# Designing a nanobody against a GrpB family protein

Target, a GrpB family protein: MKQVMIVPYDSIWQHLYIGEKKRVLQKLKNISGIHHIGSTAVPGMDARATIDIAVEVKRDIEALELAELGYYLICQEPRYKVYATKDHQFHLFVYNEADEELLKRIKLRDYFRTFSSERDRYSTFKWELARIYPFDFSSYKRARDIFLTVVEVKAMNWNELSEIQKLG

Starting nanobody (both chains numbered sequentially): QVKLQQSGGGLVQPGGSLRLSCAASESISDGDSMGWYRQAPGNQRELVATIFFGVFINYADSVKGRFTISRDNAKNTVYLQMNNLEPGDTAVYYCNLVRFLSRGRYDDYWGQGTQVTVSS

Structure prediction before any mutation:
């Protein structure tokens, strides 16, 4: 059973995303949006060291093109597919353009980028879950998802447009 | 050093109830995880329940619906209400406090243990 591994935030994660973004965009031409998502997209957030990348497409990406980038399908959900590199350094989430679930993930990312106390609470929570479920990823994920559901309500109620207008 | 003083426990018949208490010698912050573990003879110590940020609670599957963890911040005390006790709940129960430091490090504190015996 693989150990649940949380590590402190590492600034290399942004550089890894930028490099992989370039590689993906060079190969895949039907992408209308690409985003760094998940915990590694939040400076100062401790996380499992997998770079989550979301892409928006008008039509699905051919499995051969993804295999040529070293990506293989690991999960298919109603609203997206997830591909991973063999070492799980990168996960690529493929969404339809402007998918509502993707927009929520981006809003959640931006919320954590904005509110450092929420970021730190989530980091500490992940460390606690890894402590009590060190070899039980299912229990870890279930508890984490419940926590994130609560935070998502806060993030969706956050008026980012009003804050941008105040700054502008 | 945080000291954890446990009280409660004892002998009870199957179906009965007990309430365990654990008082900390220092103020407990929301970022501290408090919990209960138990150890029966010949077994490893196992998680029973944790309470974190005052409201995030995790239970072992074997105790869900029968046990309730709670916290009184004014008394720096965590409780375990144990209902519908079964012989399999017989164990020494230990209170635990985990105080998170930076970068995933933490301090780990344990109470002295309280015997709970469920026998007909």
């Amino acid at each position: 059973m693989k150990q649940v591994m949380i590590v402190p935030y590492d600034s290399i994660w942004q550089h890894l995303y930028i490099g992989e973004k370039k590689r993906v965009l060079q190969k895949l031409k039907n992408i209308s949006g690409i985003h760094h998502i998940g915990s590694t997209a939040v400076p100062g957030m401790d996380a499992r060291a997998t770079i989550d990348i979301a892409v928006e497409v008008k039509r699905d990406i051919e499995a051969l093109e993804l295999a040529e980038l070293g990506y293989y399908l690991i999960c298919q959900e109603p609203r997206y597919k997830v591909y991973a590199t063999k070492d799980h350094q990168f996960h690529l989430f493929v969404y339809n353009e402007a998918d509502e679930e993707l927009l929520k993930r981006i809003k959640l990312r931006d919320y954590f980028r904005t509110f450092s106390s929420e970021r730190d609470r989530y980091s500490t929570f992940k460390w606690e879950l890894a402590r009590i479920y060190p070899f039980d990823f299912s229990s870890y994920k279930r508890a984490r998802d419940i926590f994130l559901t609560v935070v998502e309500v806060k993030a969706m109620n956050w008026n980012e447009l009003s804050e941008i207008q105040k700054l502008g | 050093q945080v000291k954890l003083q446990q009280s409660g426990g004892g002998l009870v018949q199957p179906g009965g109830s007990l309430r365990l208490s654990c008082a900390a010698s220092e103020s407990i912050s929301d970022g501290d995880s408090m919990g209960w573990y138990r150890q029966a003879p010949g077994n490893q110590r196992e998680l029973v329940a944790t309470i974190f940020f005052g409201v995030f609670i995790n239970y072992a599957d074997s105790v869900k619906g029968r046990f309730t963890i709670s916290r009184d911040n004014a008394k720096n005390t965590v409780y375990l209400q144990m209902n519908n006790l079964e012989p399999g709940d017989t164990a020494v129960y230990y209170c635990n406090l985990v105080r998170f430091l930076s970068r995933g490090r933490y301090d780990d504190y344990w109470g002295q243990g309280t015997q709970v015996t469920v026998s007909s």

Nothing here was tested at the bench: all structures and effects on binding are computed predictions.

## Design 1

T50G + R103T + G104P + Y106H gave an interface predicted to be far less stable than the starting design's. Binder R103 had rested against target P8, and Y106 against target R131. The variant could not be placed reliably, leaving its new contacts unknown.

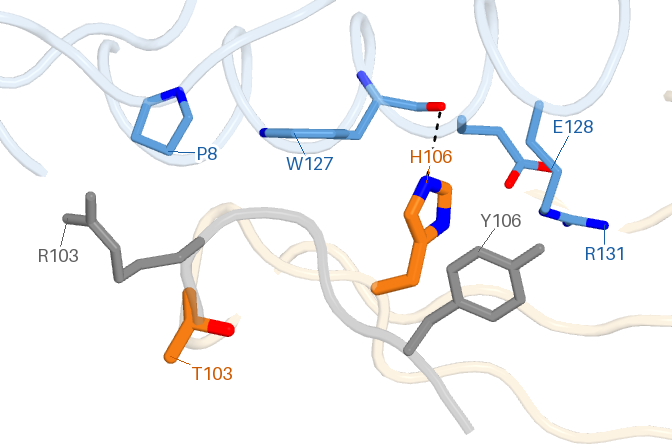
Y106H and R103T near target P8, W127 and R131, with old side chains gray, new ones orange and target residues blue. In every panel, a dashed line is a polar contact in that particular model; the description keeps to bonds found in a majority of the models.

## Design 2

With S33D + F52Y + R103T + G104D, modelled binding fell sharply from the starting level, and no dependable pose emerged. Binder S33, in CDR1, had hydrogen-bonded to target E128, so an aspartate there may have brought like charges together.

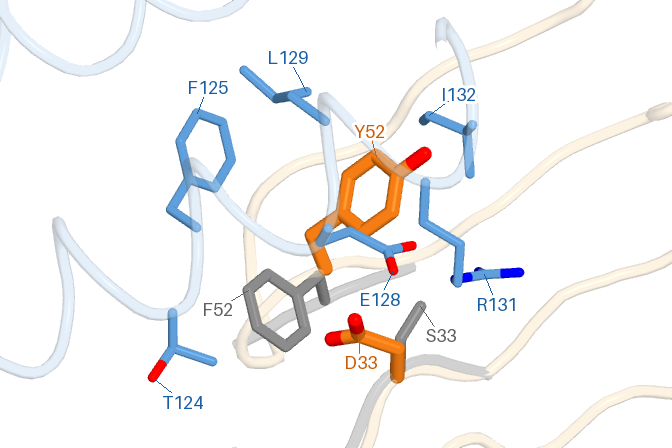
F52Y and S33D, overlaid on the earlier pose, near target T124, F125 and E128.

## Design 3

The F56L + G104F variant was predicted to underperform the start badly, and its position was uncertain. Binder F56, in CDR2, had lain against target F125 and F147. Leucine may fill that aromatic patch less well, though G104F could also be responsible.

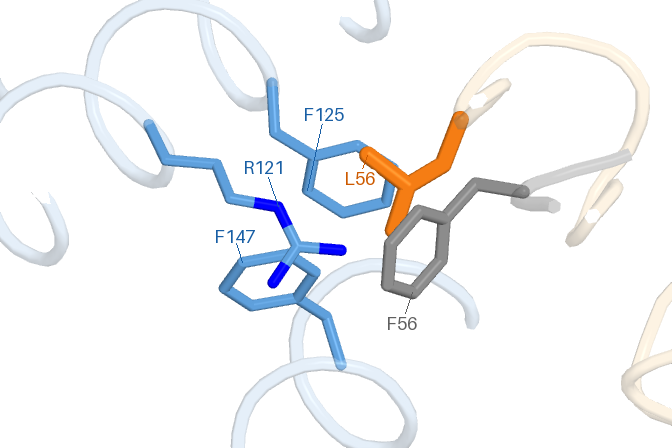
F56L beside target F125 and F147.

## Design 4

Relative to the start, F53E + F100W was predicted to bind better and became the current lead. In CDR2, E53 gave up phenylalanine's contact with target F125 but formed a salt bridge to target R121. In CDR3, W100 kept the contacts with target T124, W127 and E128, reached R131, and hydrogen-bonded to E128. Tryptophan's larger ring and NH donor seem well suited here, but either mutation could explain the gain.

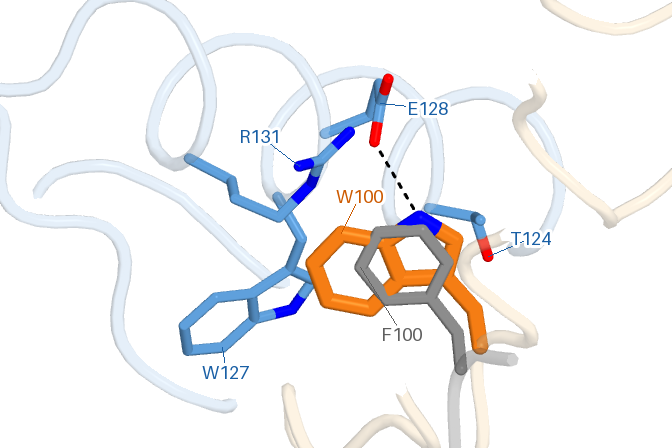
F100W among target T124, W127, E128 and R131.

## Design 5

After G31L + F52I, the predicted interface was much less stable than the current lead's. Binder G31 had grazed target T124, while F52 had covered target T124 and F125. With no trustworthy pose, the cause stayed unclear.

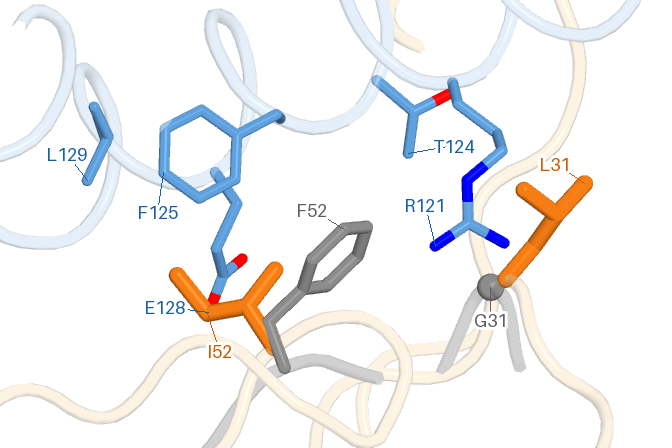
F52I and G31L near target R121, T124 and F125.

## Design 6

G31A + S33G + Y59N + G104R sent modelled binding far below the current lead's, without a credible pose. Glycine cannot make the side-chain hydrogen bond that binder S33 had offered target E128. The other three positions had only brushed the target.

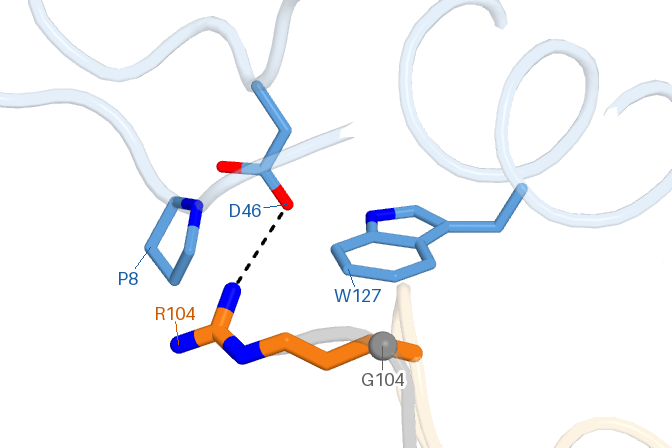
G104R near target P8, D46 and W127.

## Design 7

The S33Y + F52I + V98S + Y106I variant trailed the current lead by a wide predicted margin and could not be positioned reliably. Binder V98 and Y106 had both leaned on target R131. Shrinking them may have weakened that contact, while tyrosine at 33 may have crowded target E128.

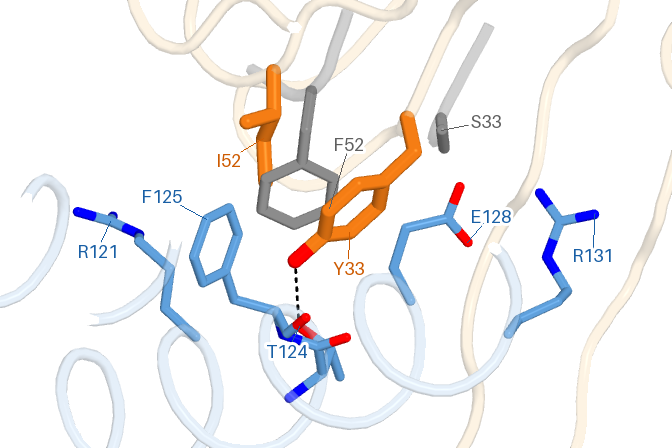
S33Y and F52I near target F125, E128 and R131.

## Design 8

Against the current lead, G31L + N58G + G104N + Y106L was expected to bind far worse, and its pose was unresolved. Binder N58 had touched target I132 and hydrogen-bonded to target Y133, and glycine left no side chain for either job. Binder Y106's ring, formerly against target R131, was also gone.

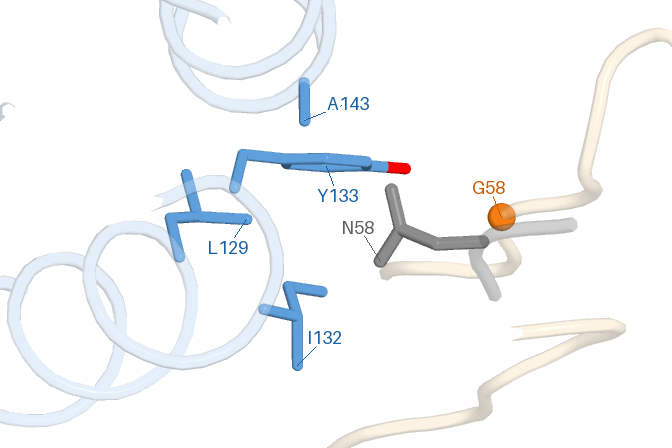
N58G beside target I132 and Y133.

## Design 9

N58I + R103G left the interface about as stable as before in the prediction, so the current lead stayed. Binder I58 still touched target I132 and Y133 but lost the hydrogen bond, and G103 only skimmed target P8 and W127. Neither that bond nor the arginine appeared essential.

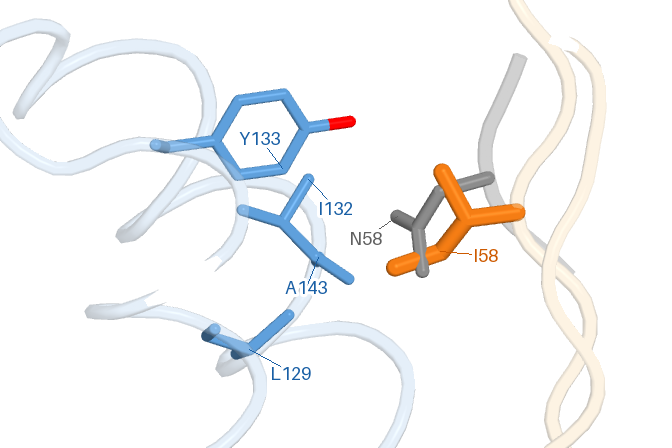
N58I beside target L129, I132 and Y133.

## Design 10

With F52M + F56I + W100F + G104T, computed binding dropped far below the current lead's, and the nanobody shifted. M52 added a contact with target E128 and T104 settled against target W127. However, I56 lost target F125 and F147, F100 lost target R131 and the hydrogen bond to E128, and framework Y37 lost its bond to R131. Those losses plausibly outweighed the additions.

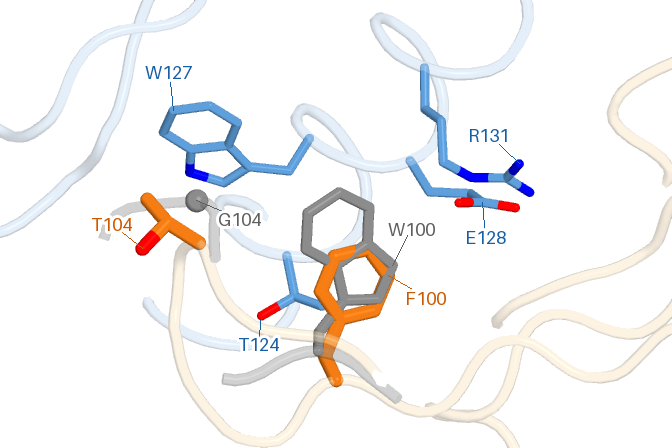
W100F and G104T near target W127, E128 and R131.

## Design 11

The F52I + E53L + N58I + R103G variant outperformed the current lead in the model and replaced it. L53 traded the salt bridge for nonpolar contact with target R121, T124 and F125. I52 touched target F125 and E128, I58 kept target Y133, and G103 stayed peripheral. Binder S33 lost its hydrogen bond.

Since N58I + R103G had been neutral, adding F52I + E53L made the difference, perhaps by covering the target helix better. F52I had appeared in two poor designs, so its value may depend on its neighbors.

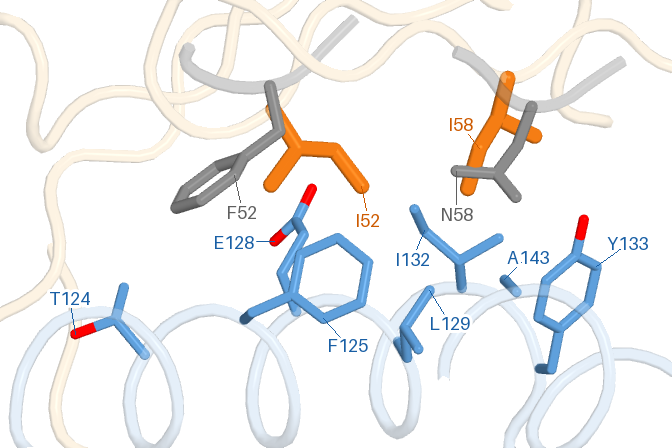
N58I and F52I near target F125, E128 and Y133.

## Design 12

Relative to the current lead, L53Y + I58V + G103L + G104V was predicted to bind much worse, with no convincing pose. Tyrosine may have been too bulky where binder L53 met target R121, T124 and F125. Replacing both glycines may also have restricted CDR3.

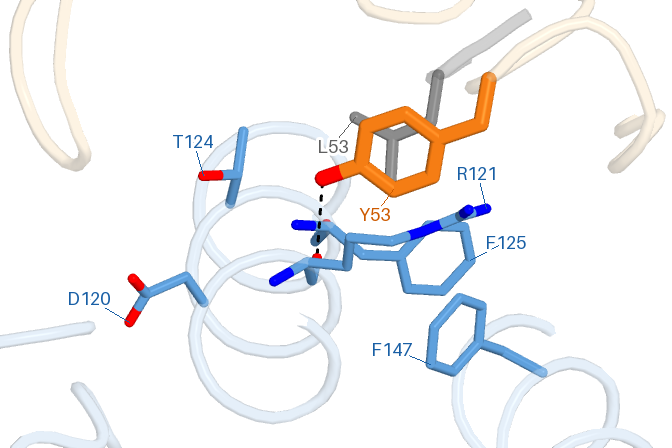
L53Y beside target R121, T124 and F125.

## Design 13

L53T + F56W + I58Y + N96T made the modelled interface far less stable than the current lead's. T53 lost leucine's steady contacts, and T96 lost asparagine's hydrogen bond to target R131. W56 kept target F125 but swapped A143, I146 and F147 for Y133. Y58 added target I132, apparently too little to compensate.

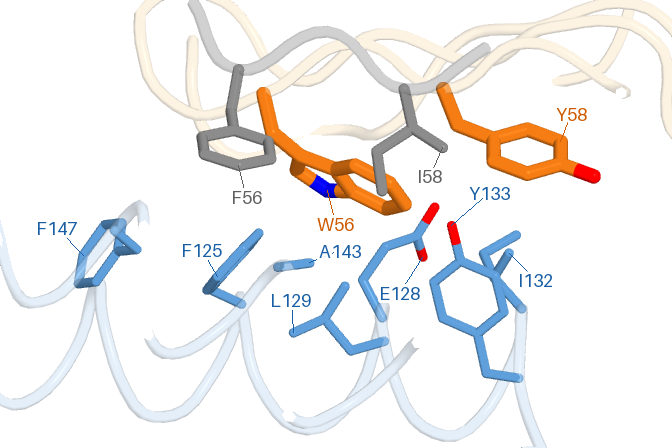
F56W and I58Y near target F125, I132, Y133 and F147.

## Design 14

Per the model, S29L + G31L + V55E + I57T moved binding upward, making this the current lead. Where glycine had hardly reached, L31 pressed against target R121 and T124. E55, replacing a marginal valine, formed a salt bridge to target R121, as did the unchanged binder D30. L29 and T57 made no steady contact.

Arginine offers both a greasy stem and a charged tip, and this design plausibly used both. G31L had featured in two poor designs, however, and cannot take the credit alone.

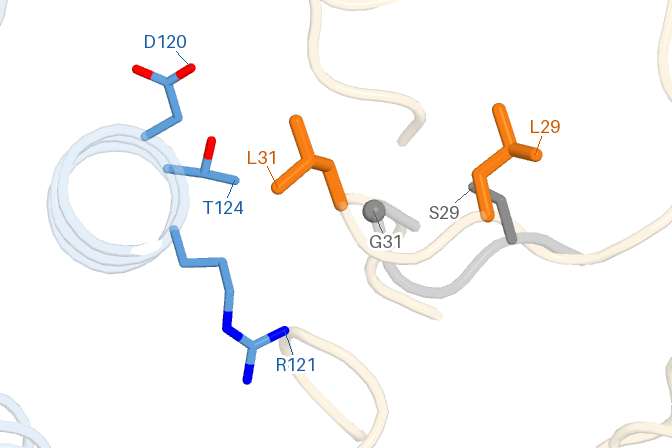
G31L and S29L near target D120, R121 and T124.

## Design 15

The I52D + I58M variant fell well short of the current lead in predicted binding, and its pose moved. M58 gained contact with target F125 and L129, but D52 lost isoleucine's hold on target F125 and E128. A carboxylate probably suits neither an aromatic ring nor another acid. Binder D30's salt bridge and W100's hydrogen bond also disappeared.

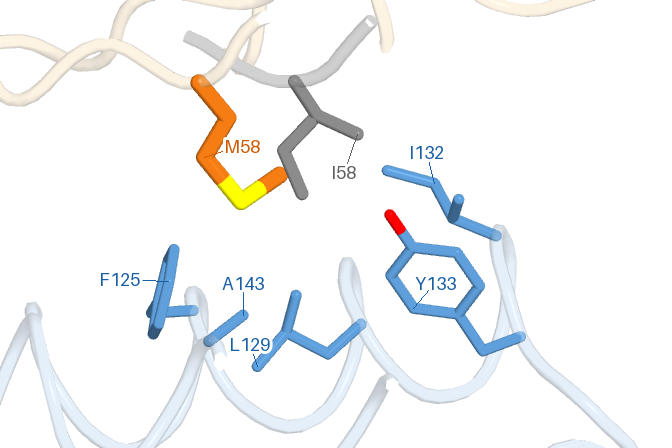
I58M near target F125, L129 and Y133.

## Design 16

Compared with the current lead, D30I + S33A + L53F + W100F was expected to bind far worse. A33 and F53 kept their predecessors' target partners. I30 lost the salt bridge to target R121, and F100 lost target R131 and the hydrogen bond to E128, making these two the likelier culprits.

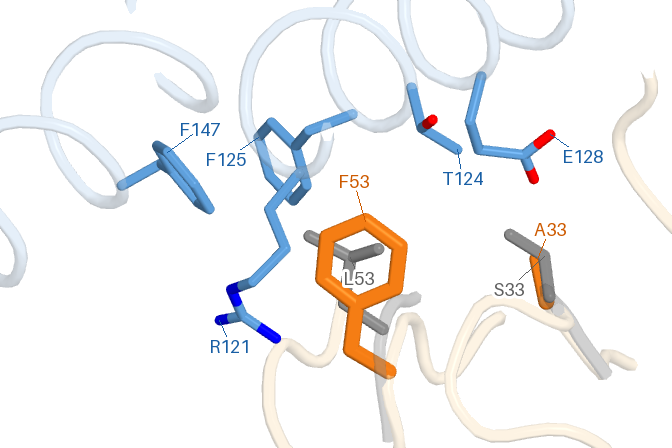
L53F and S33A near target R121, F125, E128 and F147.

## Design 17

After D30P + S33G + T50E + G104F, the computed interface was much less stable than the current lead's. E50, previously a marginal threonine, gained a salt bridge to target R131 but sat close to the like-charged target E128. P30 lost the bridge to target R121, and G33 nearly lost touch with E128. F104's new contacts with target P8 and W127 did not rescue the design.

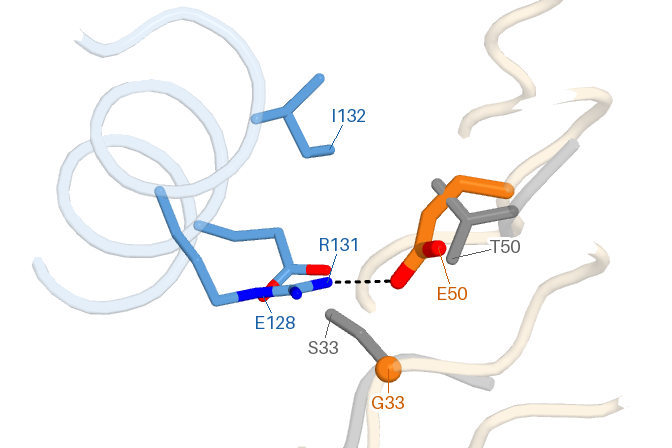
T50E and S33G near target E128, R131 and I132.

## Design 18

W100L + G103E pushed predicted binding far below the current lead's. L100 kept target T124 and E128 but lost W127, R131 and the hydrogen bond, and binder D30's salt bridge broke too. E103 touched only target P8. Leucine probably could not span the surface that tryptophan had covered.

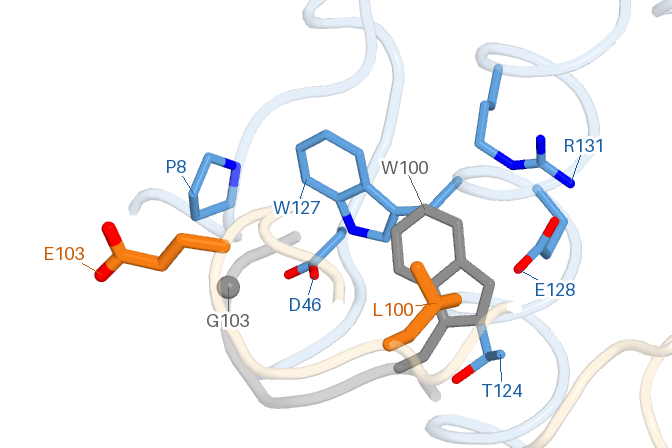
W100L and G103E near target P8, W127, E128 and R131.

## What the predictions favor

Design 14 was the best overall, with a confidently modelled interface and far better predicted binding than the start. It carried S29L + G31L + F52I + F53L + V55E + I57T + N58I + F100W + R103G.

Final sequence: QVKLQQSGGGLVQPGGSLRLSCAASESILDLDSMGWYRQAPGNQRELVATIILGEFTIYADSVKGRFTISRDNAKNTVYLQMNNLEPGDTAVYYCNLVRWLSGGRYDDYWGQGTQVTVSS

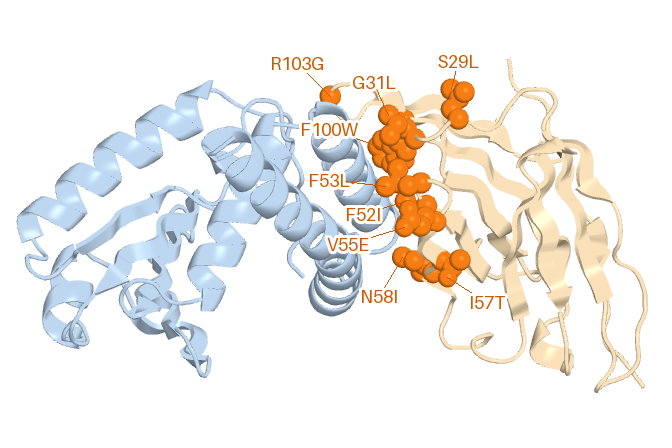
The final complex, with the target pale blue, the binder pale orange and changed side chains as orange spheres.

The predictions favor covering the target helix from R121 to I132. At one end, target R121 suits acidic binder residues at 30 and 55, with leucines at 31 and 53 alongside. The patch around target F125, F147 and V150 suits hydrophobic side chains: binder I52, L53 and F56. Binder 100 favors tryptophan, which spans target T124, W127, E128 and R131 and hydrogen-bonds to E128. A small serine at binder 33 also sits against E128, while binder Y37 and Y106 hold target R131 and framework L47 meets target I132.

The predictions argue against acids near target E128 (binder 33, 50 and 52), smaller residues at binder 100, and replacing binder D30, F56 or Y106. Every design that replaced binder G104 also fared badly, perhaps because the loop needs its flexibility. All of these changes came with other mutations, so they are patterns rather than isolated effects.